Biochemist: The target is UPF0058 protein MTH_224 from Methanothermobacter thermautotrophicus: MYKDEMIQLHQFLVYVLKYLENGYDIKDECEEYFSLNISPHHIHRTKAEHKYAIFVLSSAISEILARKEGNNLPPNVVNGLSELARRSRKEVVKMEARLEAK

The starting minibinder is: MMPEIIAHFYFIMQTIMEFEHVEDLIEENRGSEVDAELKAEAEALKRAIRTQIKAGKQYIKGLL

The two are predicted to dock like this:
């Protein structure tokens, strides 16, 4: 996906989180996302960083929904988003390592 | 209650996961005879994702 498309997706997920925040306590599930300090308006952040933030946030949202909605969510979505977040973190770390090696 | 916003989130993320899987297949099959077909599928999924995000954002504007 292009960076612009990832930023639009990131914005949508922030809107979803804001909707959930009005009705639920979301603090524990979102701690990792907030610690990244990566927001959709941070257009200087790399595509890899936005992708990582997207999957951390979407994984958190899926956990909130699973807790609040009972058995309605497919477990493969929750597990799949968690795995994509782990892969995306490795990619960001790999990019940082290349910069340090040069 | 399962608001429409939750349905938008779920549908978008399922399509994203499918797109990521097709991207994996492209990498695994680079330079093969199925390369063009996989890339065409990835482009179709990207168009679907753009449409789904637009619909979801428009729905959210009506809530807030």
């Amino acid at each position: 996906m292009y960076k612009d498309e990832m930023i639009q997706l990131h914005q949508f997920l922030v809107y979803v989180l804001k909707y959930l925040e009005n009705g639920y306590d979301i603090k524990d599930e979102c701690e990792e996302y907030f610690s990244l300090n990566i927001s959709p308006h941070h257009i200087h952040r790399t595509k890899a960083e936005h992708k990582y933030a997207i999957f951390v946030l979407s994984s958190a949202i899926s956990e909130i929904l699973a807790r609040k909605e009972g058995n309605n969510l497919p477990p493969n979505v929750v597990n799949g988003l968690s795995e994509l977040a782990r892969r995306s973190r490795k990619e960001v770390v790999k990019m940082e390592a290349r910069l340090e090696a040069k | 209650m399962m608001p429409e916003i939750i349905a938008h989130f779920y549908f978008i993320m399922q399509t994203i996961m499918e797109f990521e899987h097709v991207e994996d297949l492209i990498e695994e099959n680079r330079g093969s005879e199925v390369d063009a077909e996989l890339k065409a599928e990835a482009e179709a999924l990207k168009r679907a994702i753009r449409t789904q995000i637009k619909a979801g954002k428009q729905y959210i504007k009506g809530l807030l």

Structural biologist: All the structures and effects on binding here are computed predictions, with nothing measured.

Biochemist: What does I53V, in the binder's second helix, do in the first round?

Structural biologist: It is predicted to be slightly advantageous and becomes the incumbent, the best design so far and the base for further edits. Valine keeps isoleucine's contacts with target Gln8 and Leu9, so the extra carbon seems dispensable.

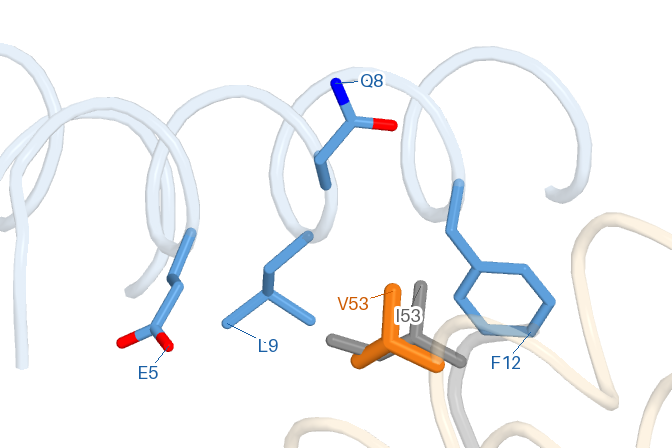
I53V, with the old side chain gray, the new one orange, and target Glu5, Gln8, Leu9 and Phe12 blue. Each close-up shows one of several predicted models, with close polar atoms joined by dashes; the text goes by what most predictions agree on, which may be fewer bonds.

Biochemist: And M13Y, in the first helix?

Structural biologist: It is predicted to be harmless, but the incumbent stays. Methionine lies against target Phe55, Ser58 and Leu81. The stiffer tyrosine keeps Leu81 and trades the others for Val77, apparently an even exchange.

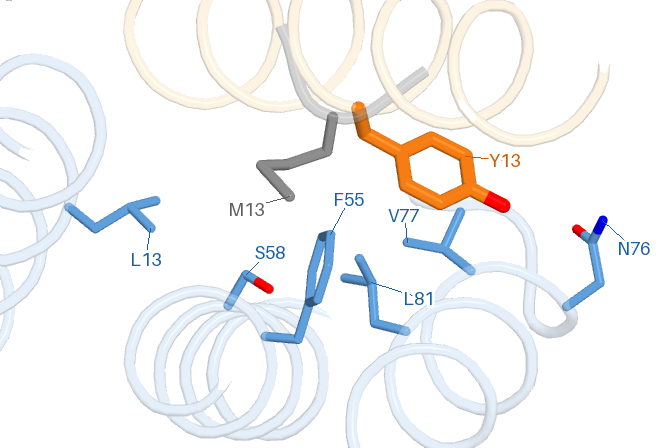
M13Y among target Phe55, Ser58, Val77 and Leu81.

Biochemist: What about M2F, F9T and Y10W together, all in that helix?

Structural biologist: The variant is inferior by the score and is dropped. Binder Phe9 nestles among target Leu13, Ser58, Ile61, Ser62 and Leu65, whereas the small, polar threonine only grazes its surroundings. The binder shifts: position 10 leaves target Leu73 and Pro74 for Leu84, and position 2 reaches beyond target Tyr19 to Tyr24, Leu65 and Glu69. Losing the ring at 9 is a plausible cause, though untested alone.

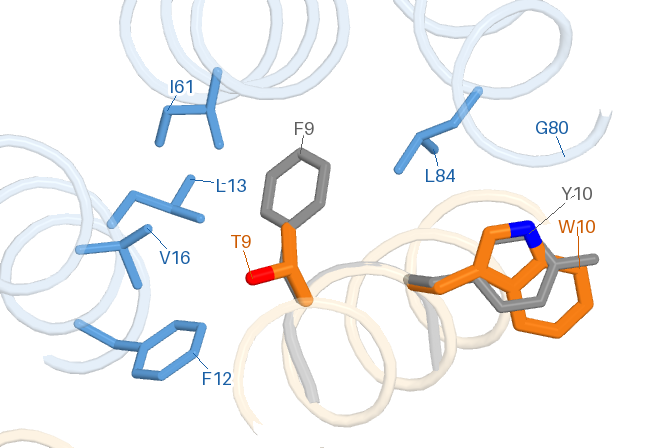
F9T and Y10W, with the old binder laid onto the new pose, near target Leu13, Ile61 and Leu84.

Biochemist: How does D24Q fare, farther along the first helix?

Structural biologist: It is predicted to be tolerated, without displacing the incumbent. Aspartate forms a salt bridge with target Arg87, which neutral glutamine hardly reaches. That charge pair probably contributes little.

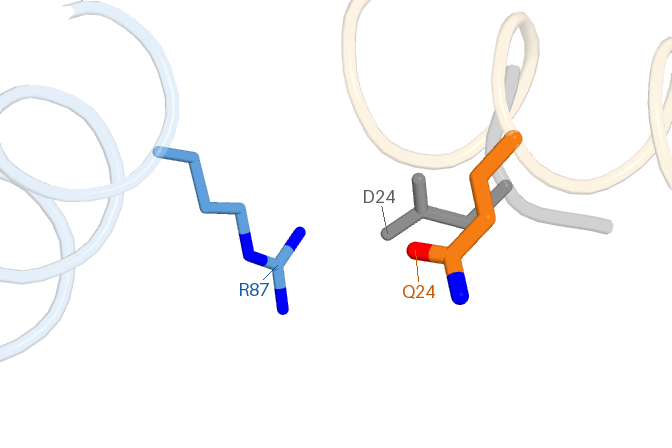
D24Q beside target Arg87.

Biochemist: Next come I5Y and V53F, one in each helix.

Structural biologist: The pair is predicted to be severely damaging, and neither is kept. Position 5 stays against target Tyr19 but swaps Val16 for Leu20, while position 53 adds target Phe12 to Gln8 and Leu9. Aromatic rings may be too bulky where compact, branched side chains fit, but either edit could be responsible.

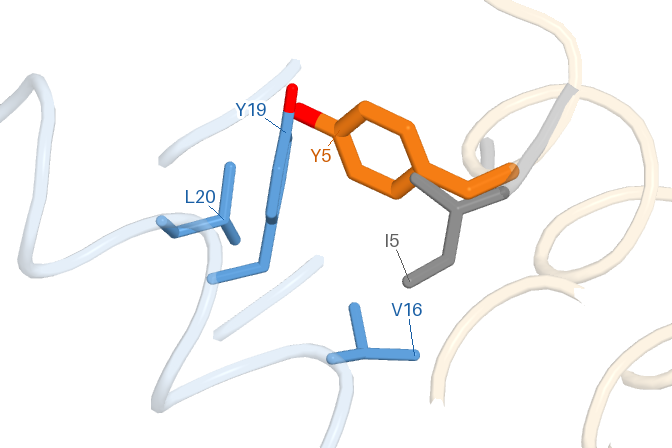
I5Y with target Val16, Tyr19 and Leu20.

Biochemist: What of M1F, at the binder's N-terminus, with K46L in the second helix?

Structural biologist: They leave the score about level, so the incumbent holds. Binder Met1 has no stable partner, while Phe1 makes a backbone hydrogen bond with target Tyr19. Leucine at 46 touches the target's Met1, as lysine does. An added contact need not improve a design.

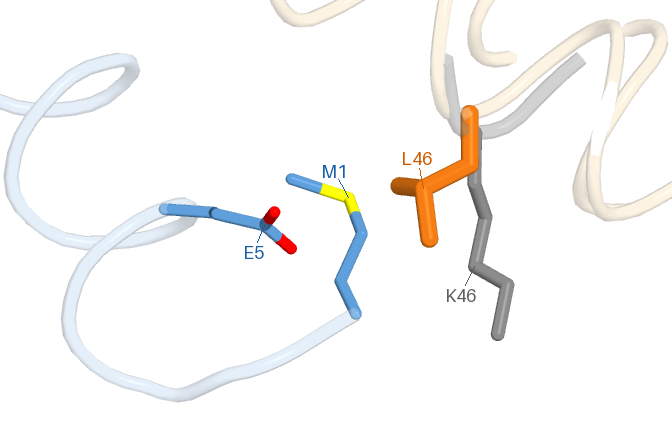
K46L near target Met1 and Glu5.

Biochemist: And M13I and E20I in the first helix, plus R50H in the second?

Structural biologist: This round is predicted to be harmful and is set aside. Binder Ile13 retains target Leu81 but loses Phe55 and Ser58. Binder Ile20 keeps target Leu84, giving up Phe55 and glutamate's salt bridges to Lys51 and Arg87. Histidine at 50 touches target Glu5 without arginine's salt bridge. These losses cannot be weighed separately.

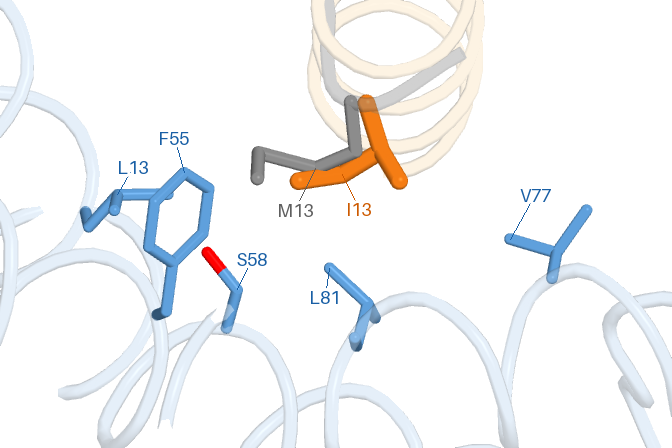
M13I among target Phe55, Ser58 and Leu81.

Biochemist: What happens with M1S, E20M and, late in the second helix, I60V?

Structural biologist: The result is far superior by the score, and all three enter the incumbent. Binder Met20 forgoes the salt bridges but keeps target Phe55 and Leu84. Position 60 stays on target Tyr15 and moves from Phe12 to Val16, while binder Ser1 merely brushes target Tyr19. A flexible, nonpolar methionine may suit the Phe55 patch better than a carboxylate does, and it reaches that ring where isoleucine does not. Still, the credit belongs to the set.

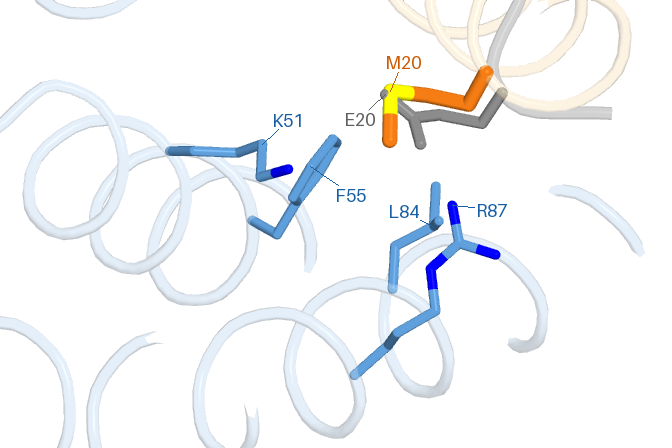
E20M with target Lys51, Phe55, Leu84 and Arg87.

Biochemist: How about I12T and F19L in the first helix, with K57R in the second?

Structural biologist: They are predicted to be tolerated, though none is carried forward. The smaller residues at 12 and 19 still meet target Phe12 and Met1, respectively. Arginine at 57 lacks lysine's hydrogen bonds to target Gln8 and Gln11 but stays against Phe12 and Tyr15, suggesting those bonds are not essential.

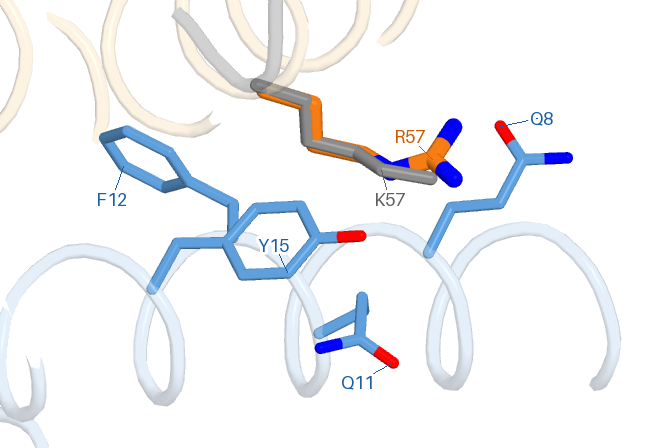
K57R beside target Gln8, Gln11, Phe12 and Tyr15.

Biochemist: And Y10W with M17V, both in the first helix?

Structural biologist: The score hardly moves, and the incumbent remains. Tryptophan keeps target Leu73 and Pro74 while losing Val77. Valine covers target Val77, Gly80 and Leu81 just as methionine does, so this hydrophobic patch seems to accept different shapes.

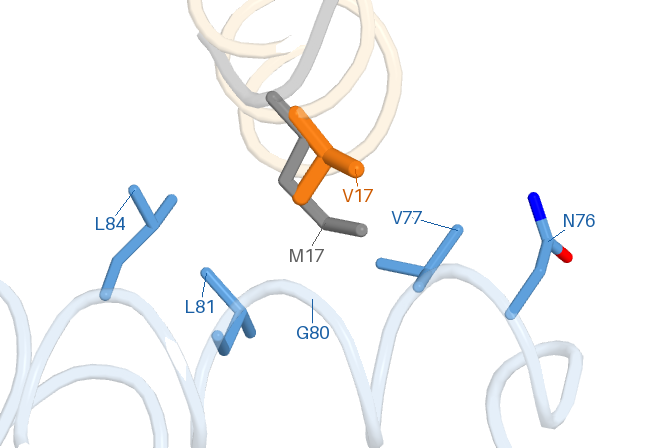
M17V facing target Val77, Gly80 and Leu81.

Biochemist: What does F19L do alongside the second-helix edits I49V and G56S?

Structural biologist: The combination is predicted to be harmless, and is not adopted. Positions 19 and 49 both shrink yet still touch target Met1. Serine at 56 rests against target Phe12, which glycine only skims, with no evident benefit.

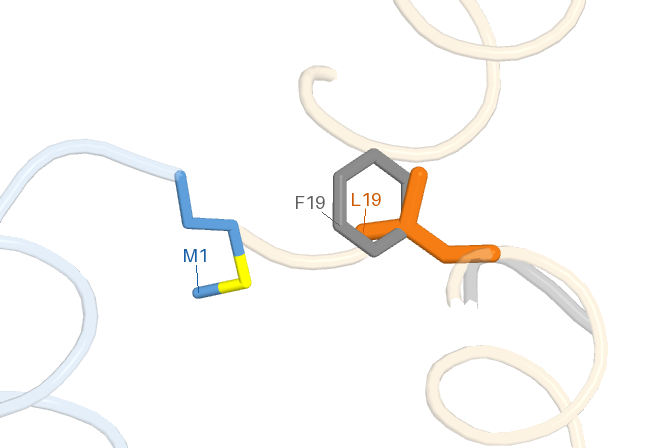
F19L next to target Met1.

Biochemist: What about K57I alone?

Structural biologist: It is predicted to be tolerated, leaving the incumbent in place. Isoleucine's side chain cannot hydrogen-bond to the target's glutamines, but it lies against Gln8, Phe12 and Tyr15. It may stand in for the hydrocarbon stretch of lysine.

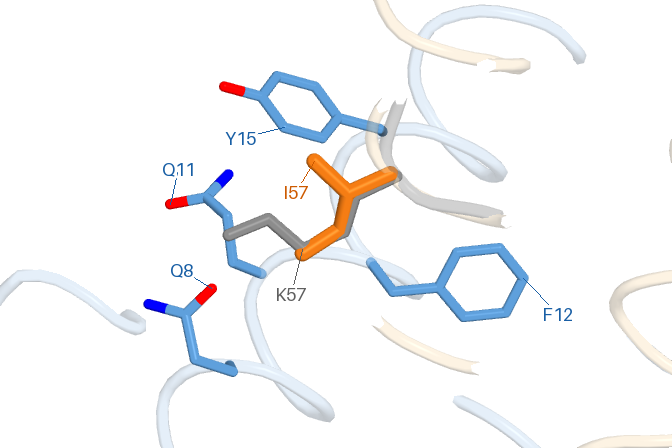
K57I with target Gln8, Gln11, Phe12 and Tyr15.

Biochemist: And R50H with V53S, a helical turn apart?

Structural biologist: Together they are predicted to be damaging, so both are discarded. Histidine trades the salt bridge with target Glu5 for hydrogen bonding to Gln8. Serine also bonds to target Gln8 and still touches Leu9, while binder Met13 loses target Phe55 and Ser58. The new polar contacts may not repay the cost of shedding water, though neither edit is isolated.

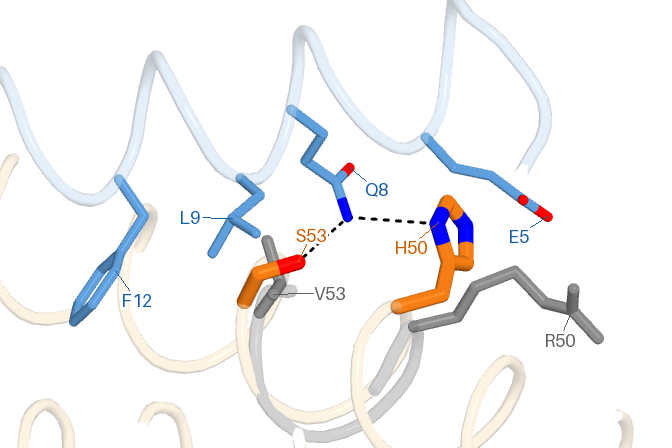
V53S and R50H near target Glu5, Gln8 and Leu9.

Biochemist: How does I5V do, early in the first helix?

Structural biologist: It comes out about even by the score, so isoleucine stays. Valine meets the same target residues, Val16 and Tyr19, suggesting that a small branched side chain suffices.

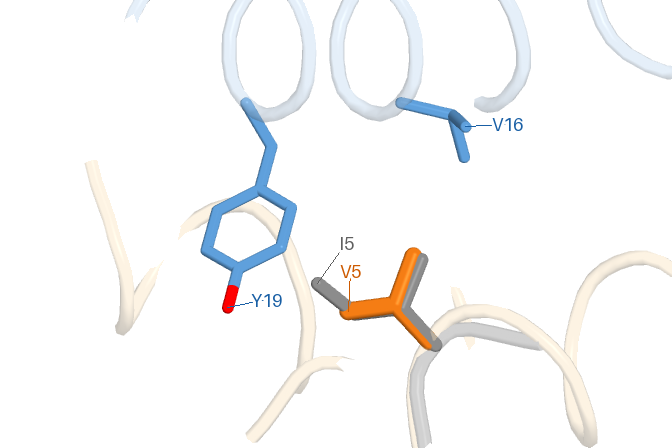
I5V against target Val16 and Tyr19.

Biochemist: What about K57L?

Structural biologist: This edit is predicted to be harmful, and lysine is retained. Leucine touches target Gln8, Gln11, Phe12 and Tyr15 without lysine's hydrogen bonds. But arginine and isoleucine lose those too and are tolerated, so the contacts do not explain the difference.

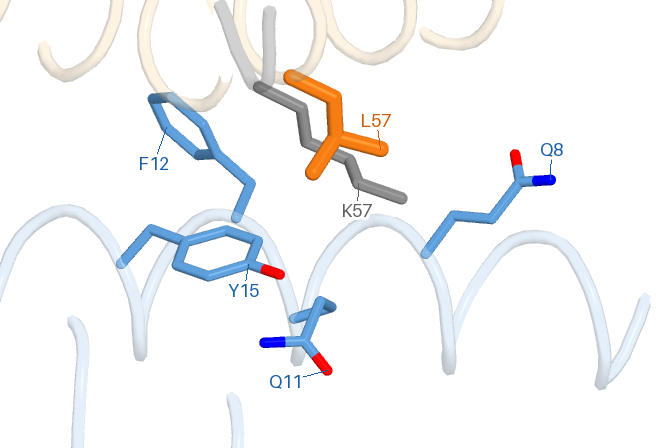
K57L among target Gln8, Gln11, Phe12 and Tyr15.

Biochemist: And K46T with K61R, both in the second helix?

Structural biologist: Slightly superior by the score, this variant becomes the incumbent. Threonine touches target Met1 and arginine lies against target Tyr15, just as the lysines do, so the contacts offer no clear reason for the gain.

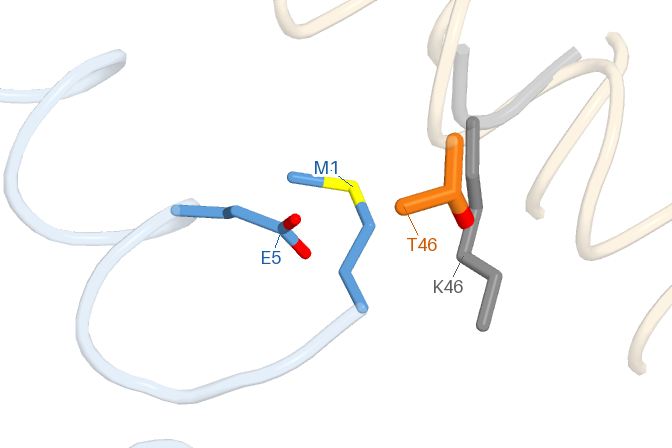
K46T beside target Met1 and Glu5.

Biochemist: Which design is best overall?

Structural biologist: That one, far superior to the start by the score and with a confidently predicted interface. It carries M1S, E20M, K46T, I53V, I60V and K61R: SMPEIIAHFYFIMQTIMEFMHVEDLIEENRGSEVDAELKAEAEALTRAIRTQVKAGKQYVRGLL

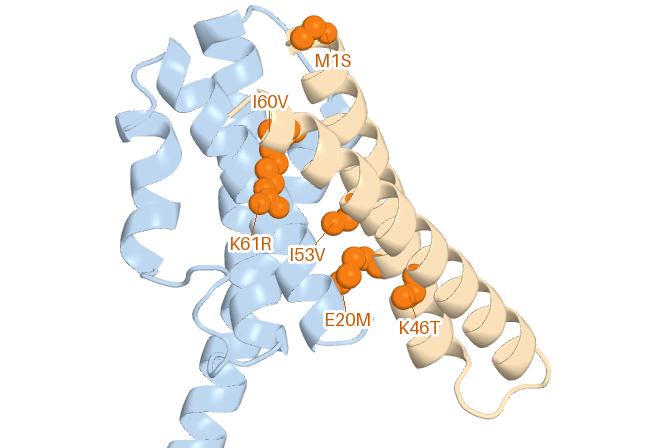
The whole final complex, with the target pale blue, the binder pale orange and side chains that differ from the start as orange spheres.

Biochemist: So what does this target want from a binder?

Structural biologist: The predictions favor a largely hydrophobic face spread over two helices. On the first, that means phenylalanine at 9 among target Leu13, Ile61 and Leu65, a compact branched residue at 5, and nonpolar side chains at 13, 16 and 20 around target Phe55. Methionine at 20 belongs to the most helpful set of edits. Tyrosine is tolerated at 13, as is tryptophan at 10 paired with valine at 17.

On the second helix, they favor valine at 53 against target Leu9, and the best design has another at 60 against target Tyr15 and Val16. Position 57 accepts lysine, arginine or isoleucine, but leucine fares worse. The salt bridges from 20 and 24 appear dispensable.

The combinations to avoid include those with threonine at 9, aromatics at both 5 and 53, or histidine at 50 alongside either serine at 53 or isoleucines at 13 and 20. Overall, the predictions seem to favor well-fitted nonpolar side chains over added bulk or extra hydrogen bonds.